User: What surface of glutathione peroxidase does this 83-residue minibinder cover?

Target: VSLVVNVASQCGFTDQHYQALQQLQRDLGPHHFNVLAFPCNQFGQQEPDSNKEIESFARRTYSVSFPMFSKIAVTGTGAHPAFKYLTQTSGKEPTWNFWKYLVAPDGKVVGAWDPTVSVDEIKPQITALVRKLILQKREDL

Starting binder: LRGVRNMRVLEFKEQFPGFFTALAEVGGERIFFEYAEAEPDQVTAFRVREEDGEEVKSRVELSEEDRRVVIEEFKRLIAEKRQ

Backbone model:
């Protein structure tokens, strides 16, 4: 189970999202879950720094332990294939920083949320999906 | 940051439903504001500067009074847009 997020360091949503995403990673990371963060400068030019500076900021300021990828485009003709897939499958294109896409283990997008939907609002649905996977594994044994 | 009562809005845009940004001139400085209707008591402000040919935004704290003034301006602009 993955929560895929386009991130930026200089956005009004940055502080609350990085804090909550890291807490989510700590809470669910042992249970087949990861946050997958993709920096993007397309919205408001709020991620201008190098990949090294972006990762350093996240790790120093928020103690991020989830995967951070190289900066990408998430919309338009040059969009990274991962985000083209997320957009096409969900029917929801990123319109700002901190769009969140919940991806089930089979690769299906089961939810997509704009930055005004908090990680805490999404967490119950993520937790339920992770618990379902754990219970299915136990039944198969 | 001073002079928000006399801010001159240069650009106002609904980036997606319920989320708005404004670029304004405040006391000779360019300030970028972000406002979400889902969080009606909050607004975020960034000073906009040009460094090495690129725009750079840095967070600026607003007093409680300045925050209220900016929020009320957003409410007015949103209402005008929806007419």
């Amino acid at each position: 189970v993955s929560l895929v997020v386009n991130v930026a360091s200089q956005c009004g949503f940055t502080d609350q999202h990085y804090q909550a995403l890291q807490q989510l990673q700590r809470d669910l990371g042992p249970h087949h879950f990861n946050v997958l963060a993709f920096p993007c400068n397309q919205f408001g030019q709020q991620e201008p720094d190098s990949n090294k500076e972006i990762e350093s900021f996240a790790r120093r300021t928020y103690s991020v332990s989830f995967p951070m990828f190289s900066k990408i485009a998430v919309t338009g003709t040059g969009a990274h294939p991962a985000f083209k897939y997320l957009t096409q499958t969900s029917g929801k294109e990123p319109t700002w920083n901190f769009w969140k896409y919940l991806v089930a283990p089979d690769g299906k997008v089961v939810g997509a949320w704009d930055p005004t939907v908090s990680v805490d609002e999404i967490k119950p649905q993520i937790t339920a999906l992770v618990r379902k996977l754990i219970l299915q594994k136990r039944e198969d044994l | 940051l001073r002079g928000v009562r006399n801010m001159r809005v240069l650009e106002f845009k609904e980036q997606f439903p319920g989320f708005f940004t404004a670029l304004a001139e405040v006391g000779g400085e360019r300030i970028f504001f972000e406002y979400a209707e889902a969080e009606p008591d909050q607004v975020t402000a960034f000073r906009v500067r040009e460094e090495d040919g690129e725009e750079v935004k840095s967070r600026v704290e607003l007093s409680e009074e300045d925050r209220r003034v900016v929020i009320e301006e957003f409410k007015r602009l949103i209402a005008e847009k929806r007419q």

Advisor: Its strands lie across a surface made mostly of loops. One part is fairly hydrophobic, formed by target Phe13, Thr95, Trp96 and the stretch from Asp114 to Thr116. The other offers backbone and polar groups, at Gln10 to Gly12, Gly44 and Gln46. All structures and binding effects here are computed, not measured.

User: What does Gln15Asn do? Binder Gln15, on the first strand, rests against target Trp96.

Advisor: The predicted effect is negative. The mutant has no reliable pose, so its contacts are unknown, but asparagine is one carbon shorter and may fall short of the tryptophan ring.

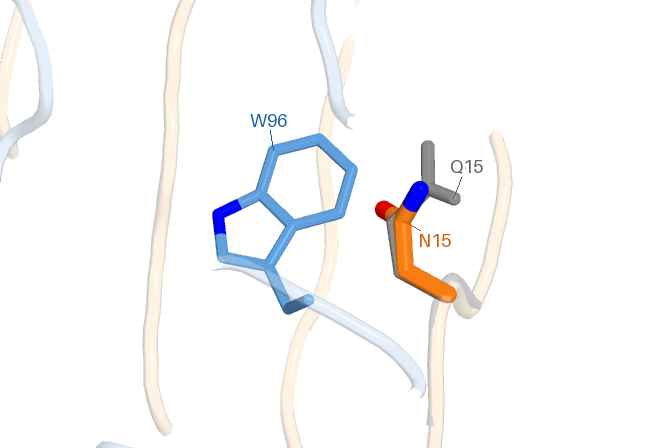
Gln15Asn laid onto the earlier pose near target Trp96, with the old side chain gray, the new one orange and target residues blue. Only one of the repeated predictions is pictured each time, with dashes for its possible hydrogen bonds; the text follows the consensus of the predictions, so the two can differ.

User: Binder Phe46, on the fourth strand, covers target Gln10, Cys11 and Gly12. What about Phe46Asp?

Advisor: This swap is predicted to impair binding, and the binder's placement becomes uncertain. Burying a charge where a nonpolar ring meets the loop is probably costly.

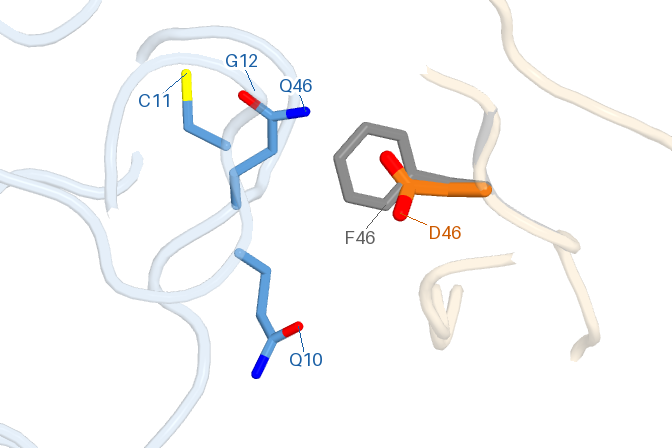
Phe46Asp laid onto the earlier pose, with target Gln10, Cys11, Gly12 and Gln46.

User: And Thr44Asp, on the same strand, where the threonine sits against target Gly12?

Advisor: It is expected to hurt. No dependable pose emerges, though a carboxylate plausibly fits poorly so close to the backbone that glycine leaves exposed.

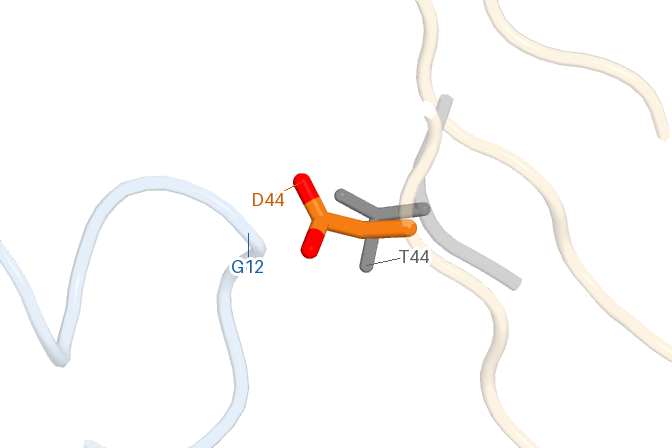
Thr44Asp beside target Gly12.

User: Binder Phe16, on the first strand, nestles among target Thr95, Trp96, Asp114, Pro115 and Thr116. How does Phe16Tyr fare?

Advisor: Binding is predicted to suffer, and the mutant cannot be placed with confidence. Tyrosine adds only a hydroxyl, which suggests there is little room, or no polar partner, at the ring's tip.

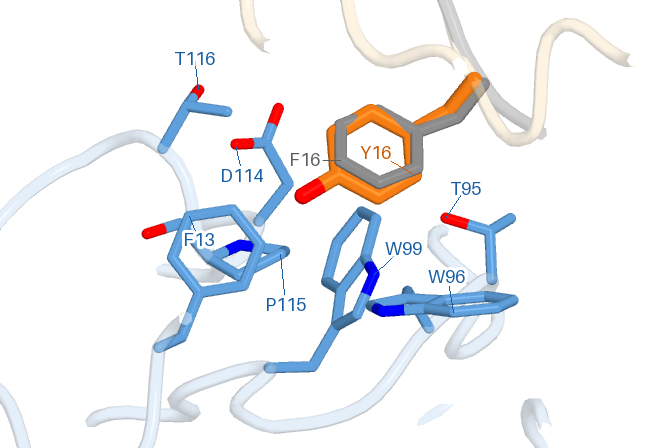
Phe16Tyr laid onto the earlier pose, among target residues including Thr95, Trp96 and Pro115.

User: What if Phe46Leu replaces the binder's ring over target Gln10 to Gly12?

Advisor: Predicted binding is about the same, so the starting sequence remains the best design so far. Leucine only grazes target Gln10 and Gln46, so the ring's close packing seems dispensable when the replacement is nonpolar.

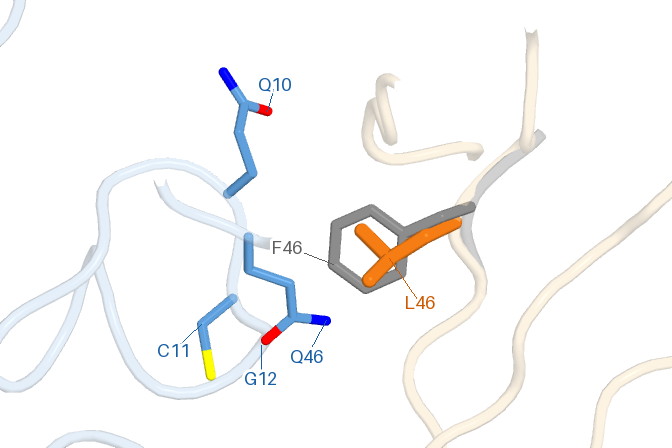
Phe46Leu with target Gln10, Cys11, Gly12 and Gln46.

User: And Phe46Met, at that same contact?

Advisor: The predicted effect is neutral, and phenylalanine stays. The pose is too uncertain to show what methionine touches, but the result fits a position that accepts several hydrophobic shapes.

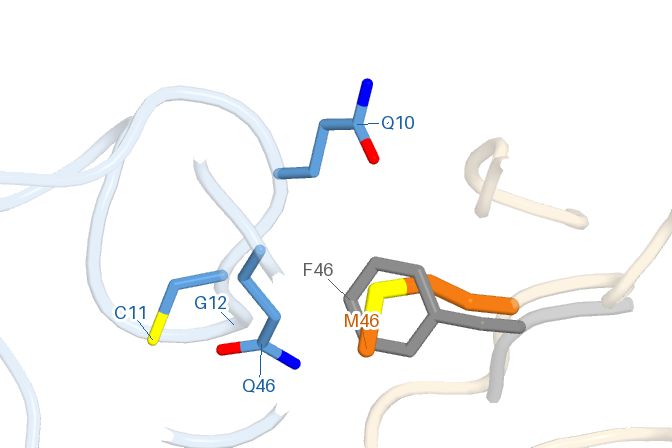
Phe46Met with target Gln10, Cys11, Gly12 and Gln46.

User: Binder Glu39 lies in a loop and has no lasting contact with the target. What does Glu39Tyr do?

Advisor: It is predicted to improve binding greatly, and this mutant becomes the best design so far. Tyr39 lies against target Thr116 and hydrogen bonds to its backbone. The likely benefit is that an idle loop position now grips the edge of the patch that binder Phe16 occupies.

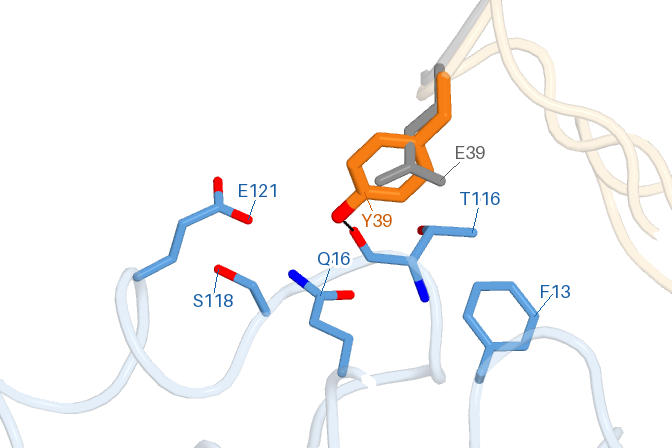
Glu39Tyr with target Phe13, Gln16, Thr116, Ser118 and Glu121.

User: With Tyr39 carried forward, what about Lys57Ser? That lysine, on the fifth strand, hydrogen bonds to the backbone of target Gly44.

Advisor: The predicted effect is strongly negative, and no trustworthy pose remains. Serine can donate a hydrogen bond too, but it is probably far too short to span this gap.

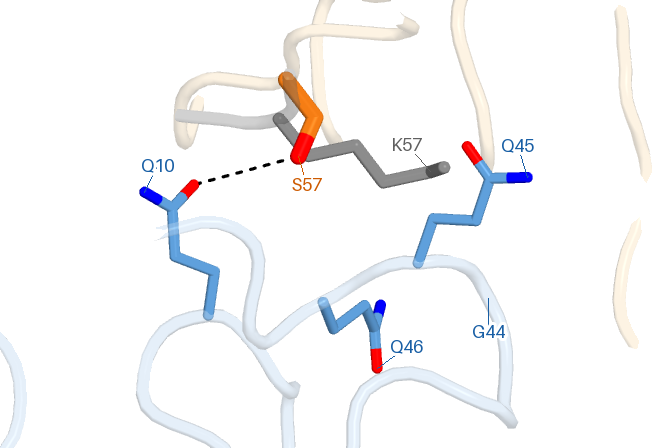
Lys57Ser with target Gln10, Gly44, Gln45 and Gln46.

User: How does Phe16Asn do, replacing the binder's ring between target Trp96 and Pro115?

Advisor: It is expected to hurt. Asn16 hydrogen bonds to target Thr95 and Trp99 and touches Asp114, while binder Tyr39 loses its packing against target Thr116. The new polar bonds apparently cannot repay the loss of broad ring contact.

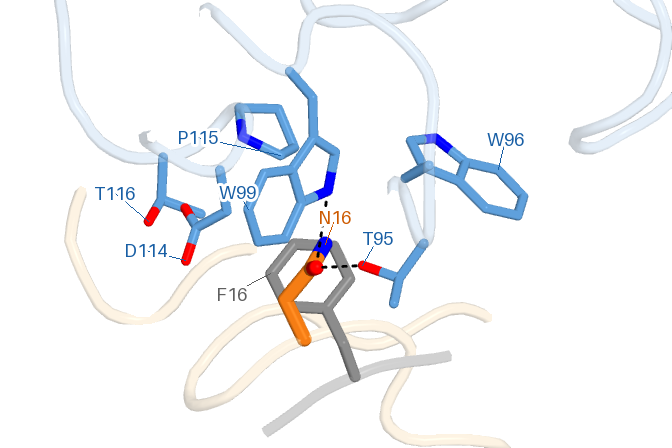
Phe16Asn among target residues including Thr95, Trp99 and Asp114.

User: Binder Ala38, in the loop beside Tyr39, just brushes target Thr116. What about Ala38Thr?

Advisor: This one is predicted to impair binding. Threonine makes the same faint contact with Thr116, so the contacts do not explain the result.

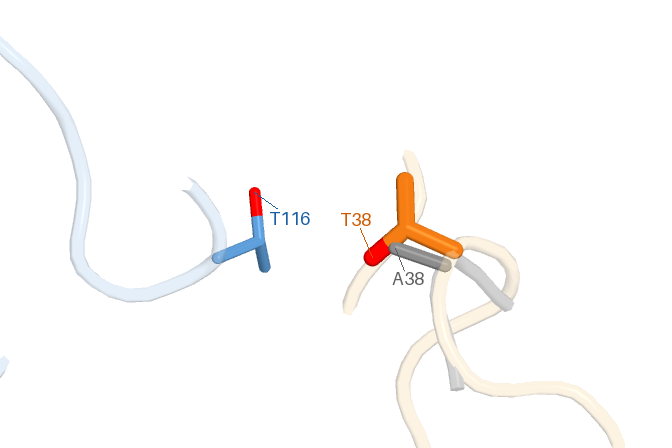
Ala38Thr beside target Thr116.

User: What does Phe16Leu do, where the binder's ring spans target Thr95, Trp96 and Asp114 to Thr116?

Advisor: It is expected to hurt badly. Leucine keeps only target Asp114 and Pro115, and binder Tyr39 again stops packing against Thr116. Hydrophobicity alone seems insufficient here: the flat ring may be needed to bridge both target loops.

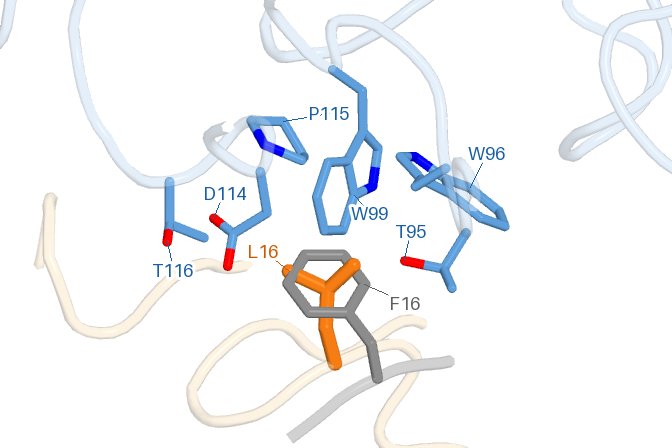
Phe16Leu among target residues including Trp96, Asp114 and Pro115.

User: Binder Glu54, on the fifth strand, skims target Pro48. How does Glu54Trp turn out?

Advisor: Its predicted effect is negative. Tryptophan can stack on proline, but this one finds no stable contact with the target. It may simply leave a large nonpolar group exposed to water.

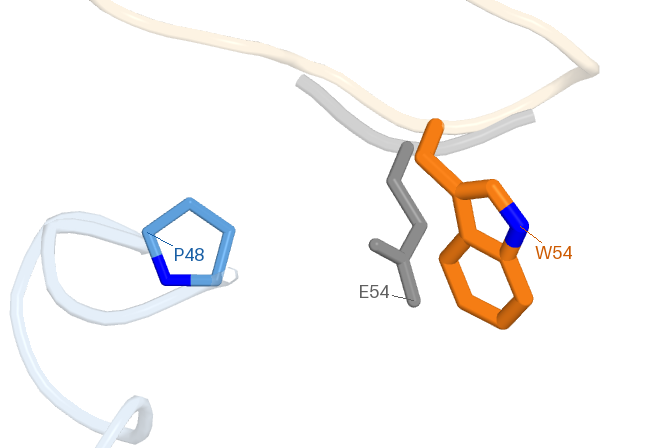
Glu54Trp with target Pro48.

User: And Ala38Lys, at the binder alanine that lightly touches target Thr116?

Advisor: The predicted effect is positive, making the mutant with Lys38 and Tyr39 the best design so far. Lys38 rests against target Thr116, hydrogen bonds to its backbone and forms a salt bridge with target Glu121. Length and positive charge probably let it reach partners that alanine and threonine cannot.

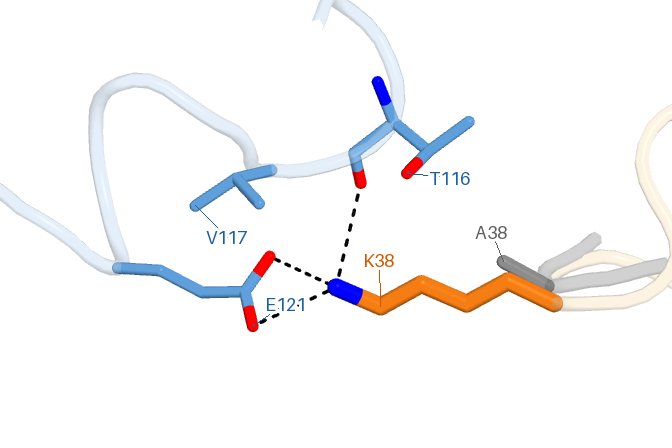
Ala38Lys with target Thr116, Val117 and Glu121.

User: In that design, binder Phe46 lies against target Gln10 and Cys11. What does Phe46Arg do?

Advisor: It is predicted to impair binding severely. Arginine hydrogen bonds to the backbone of both residues and still contacts Gln10, but those bonds probably fail to offset the cost of stripping water from its charge.

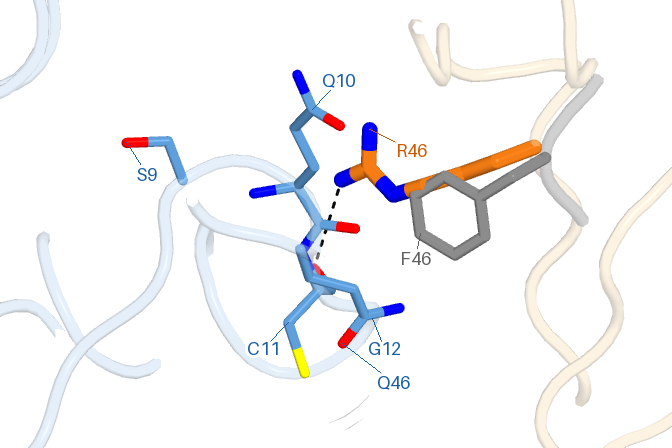
Phe46Arg with target Ser9, Gln10, Cys11, Gly12 and Gln46.

User: What about Lys57Asn, at the binder lysine bonded to the backbone of target Gly44?

Advisor: The swap is expected to hurt. The Gly44 bond disappears, and Asn57 instead uses its own backbone to hydrogen bond to target Gln10. Like serine, it seems to lack lysine's reach, though the lost charge may also matter.

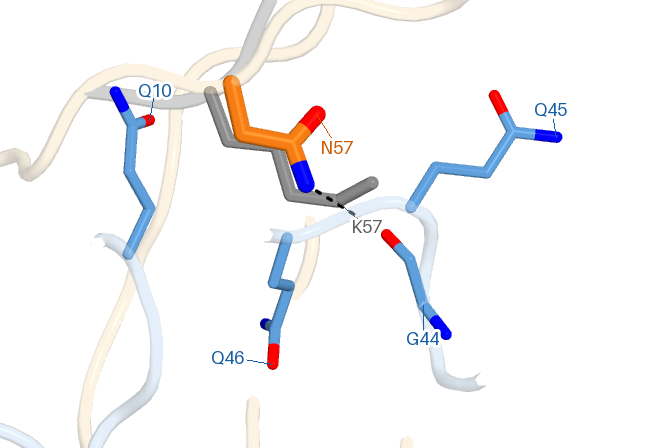
Lys57Asn with target Gln10, Gly44, Gln45 and Gln46.

User: Next door, binder Ser58 makes glancing contact with target Gln10. How does Ser58Lys compare?

Advisor: Predicted binding is essentially unchanged, so serine stays. Lysine also only brushes Gln10, suggesting that this side chain contributes little to the interface.

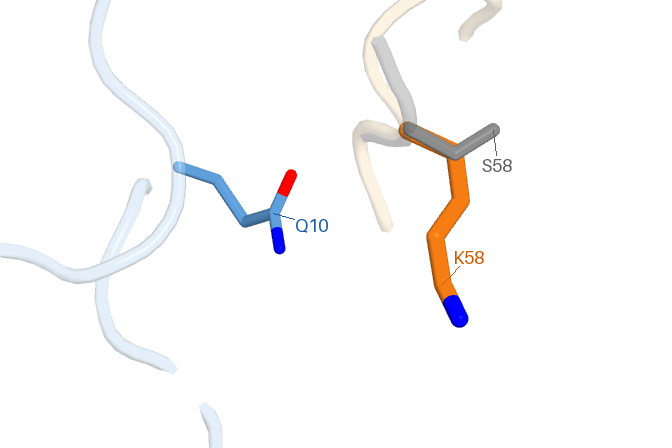
Ser58Lys beside target Gln10.

User: And Phe46Asn, in place of the binder's ring on target Gln10 and Cys11?

Advisor: Here the predicted effect is negative. Asparagine scarcely reaches target Gln10 and Gln46, although binder Arg59 gains a hydrogen bond to the backbone of target Cys11. Leucine is tolerated with similarly faint contacts, so polarity is the likelier problem.

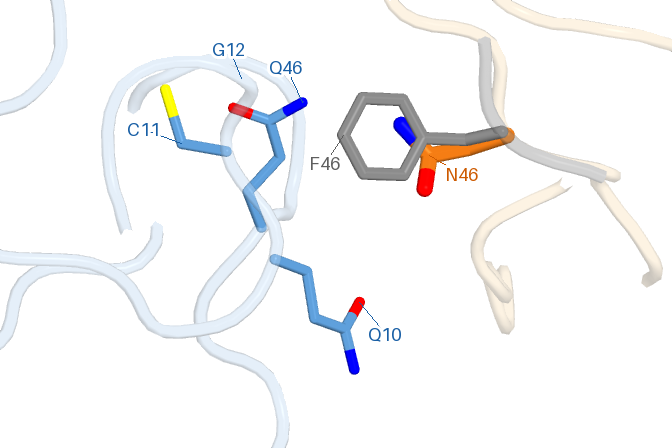
Phe46Asn with target Gln10, Cys11, Gly12 and Gln46.

User: What happens with Phe16Lys, where the binder's ring contacts the target loops carrying Trp96 and Pro115?

Advisor: Binding is predicted to be greatly impaired, and the mutant has no well-defined pose. A flexible, charged chain is presumably a poor substitute for a rigid ring in this sheltered spot.

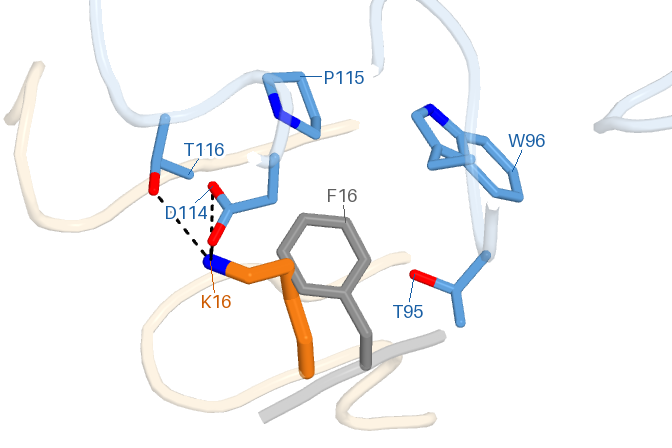
Phe16Lys among target Thr95, Trp96, Asp114, Pro115 and Thr116.

User: Binder Arg59, on the fifth strand, only grazes target Gln10. What does Arg59Tyr do?

Advisor: It is expected to hurt. Tyrosine makes no consistent contact with the target, and with so little contact to lose, the cause is unclear.

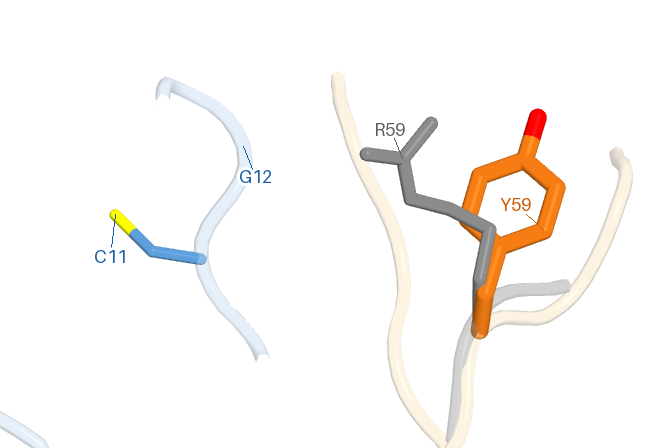
Arg59Tyr with target Cys11 and Gly12.

User: Which design is best overall?

Advisor: The one carrying Glu39Tyr and Ala38Lys. It is predicted to bind far better than the start, and its interface is modelled with confidence.

Final binder: LRGVRNMRVLEFKEQFPGFFTALAEVGGERIFFEYAEKYPDQVTAFRVREEDGEEVKSRVELSEEDRRVVIEEFKRLIAEKRQ

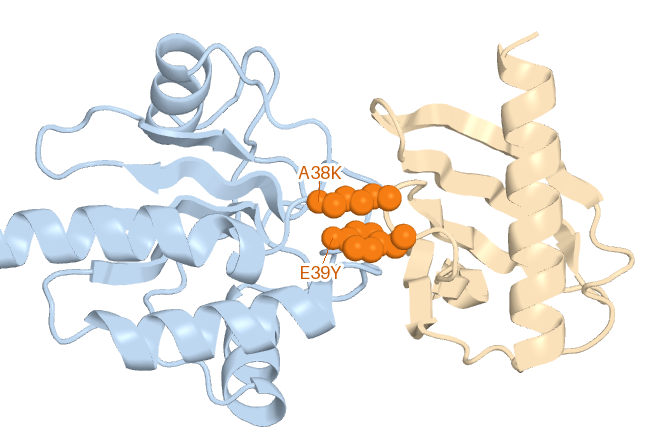
The final complex, with the target pale blue, the binder pale orange and the side chains from Ala38Lys and Glu39Tyr as orange spheres.

User: So what does this target want from a binder?

Advisor: The predictions favor a mostly hydrophobic cover over target Trp96, supplied by binder Gln15, Phe16, Phe19, Thr21 and Phe32. Position 16 is especially selective, preferring phenylalanine to tyrosine, leucine, asparagine and lysine. Beside it, the predictions favor binder Tyr39 and Lys38, which both engage target Thr116 and its backbone, with the lysine also pairing with target Glu121.

Across the site, they favor a nonpolar side chain at binder position 46, whether phenylalanine, leucine or methionine, along with Thr44 against target Gly12 and a long donor, Lys57, reaching target Gly44. Binder Glu34 hydrogen bonds to target Gly12 and Gln46, though no swap tests it.

They weigh against shortening binder Gln15 or Lys57, placing aspartate at 44 or polar groups at 46, and adding aromatic bulk at the peripheral positions 54 and 59. Above all, they disfavor trading the nonpolar side chains at 16 and 46 for new hydrogen bonds.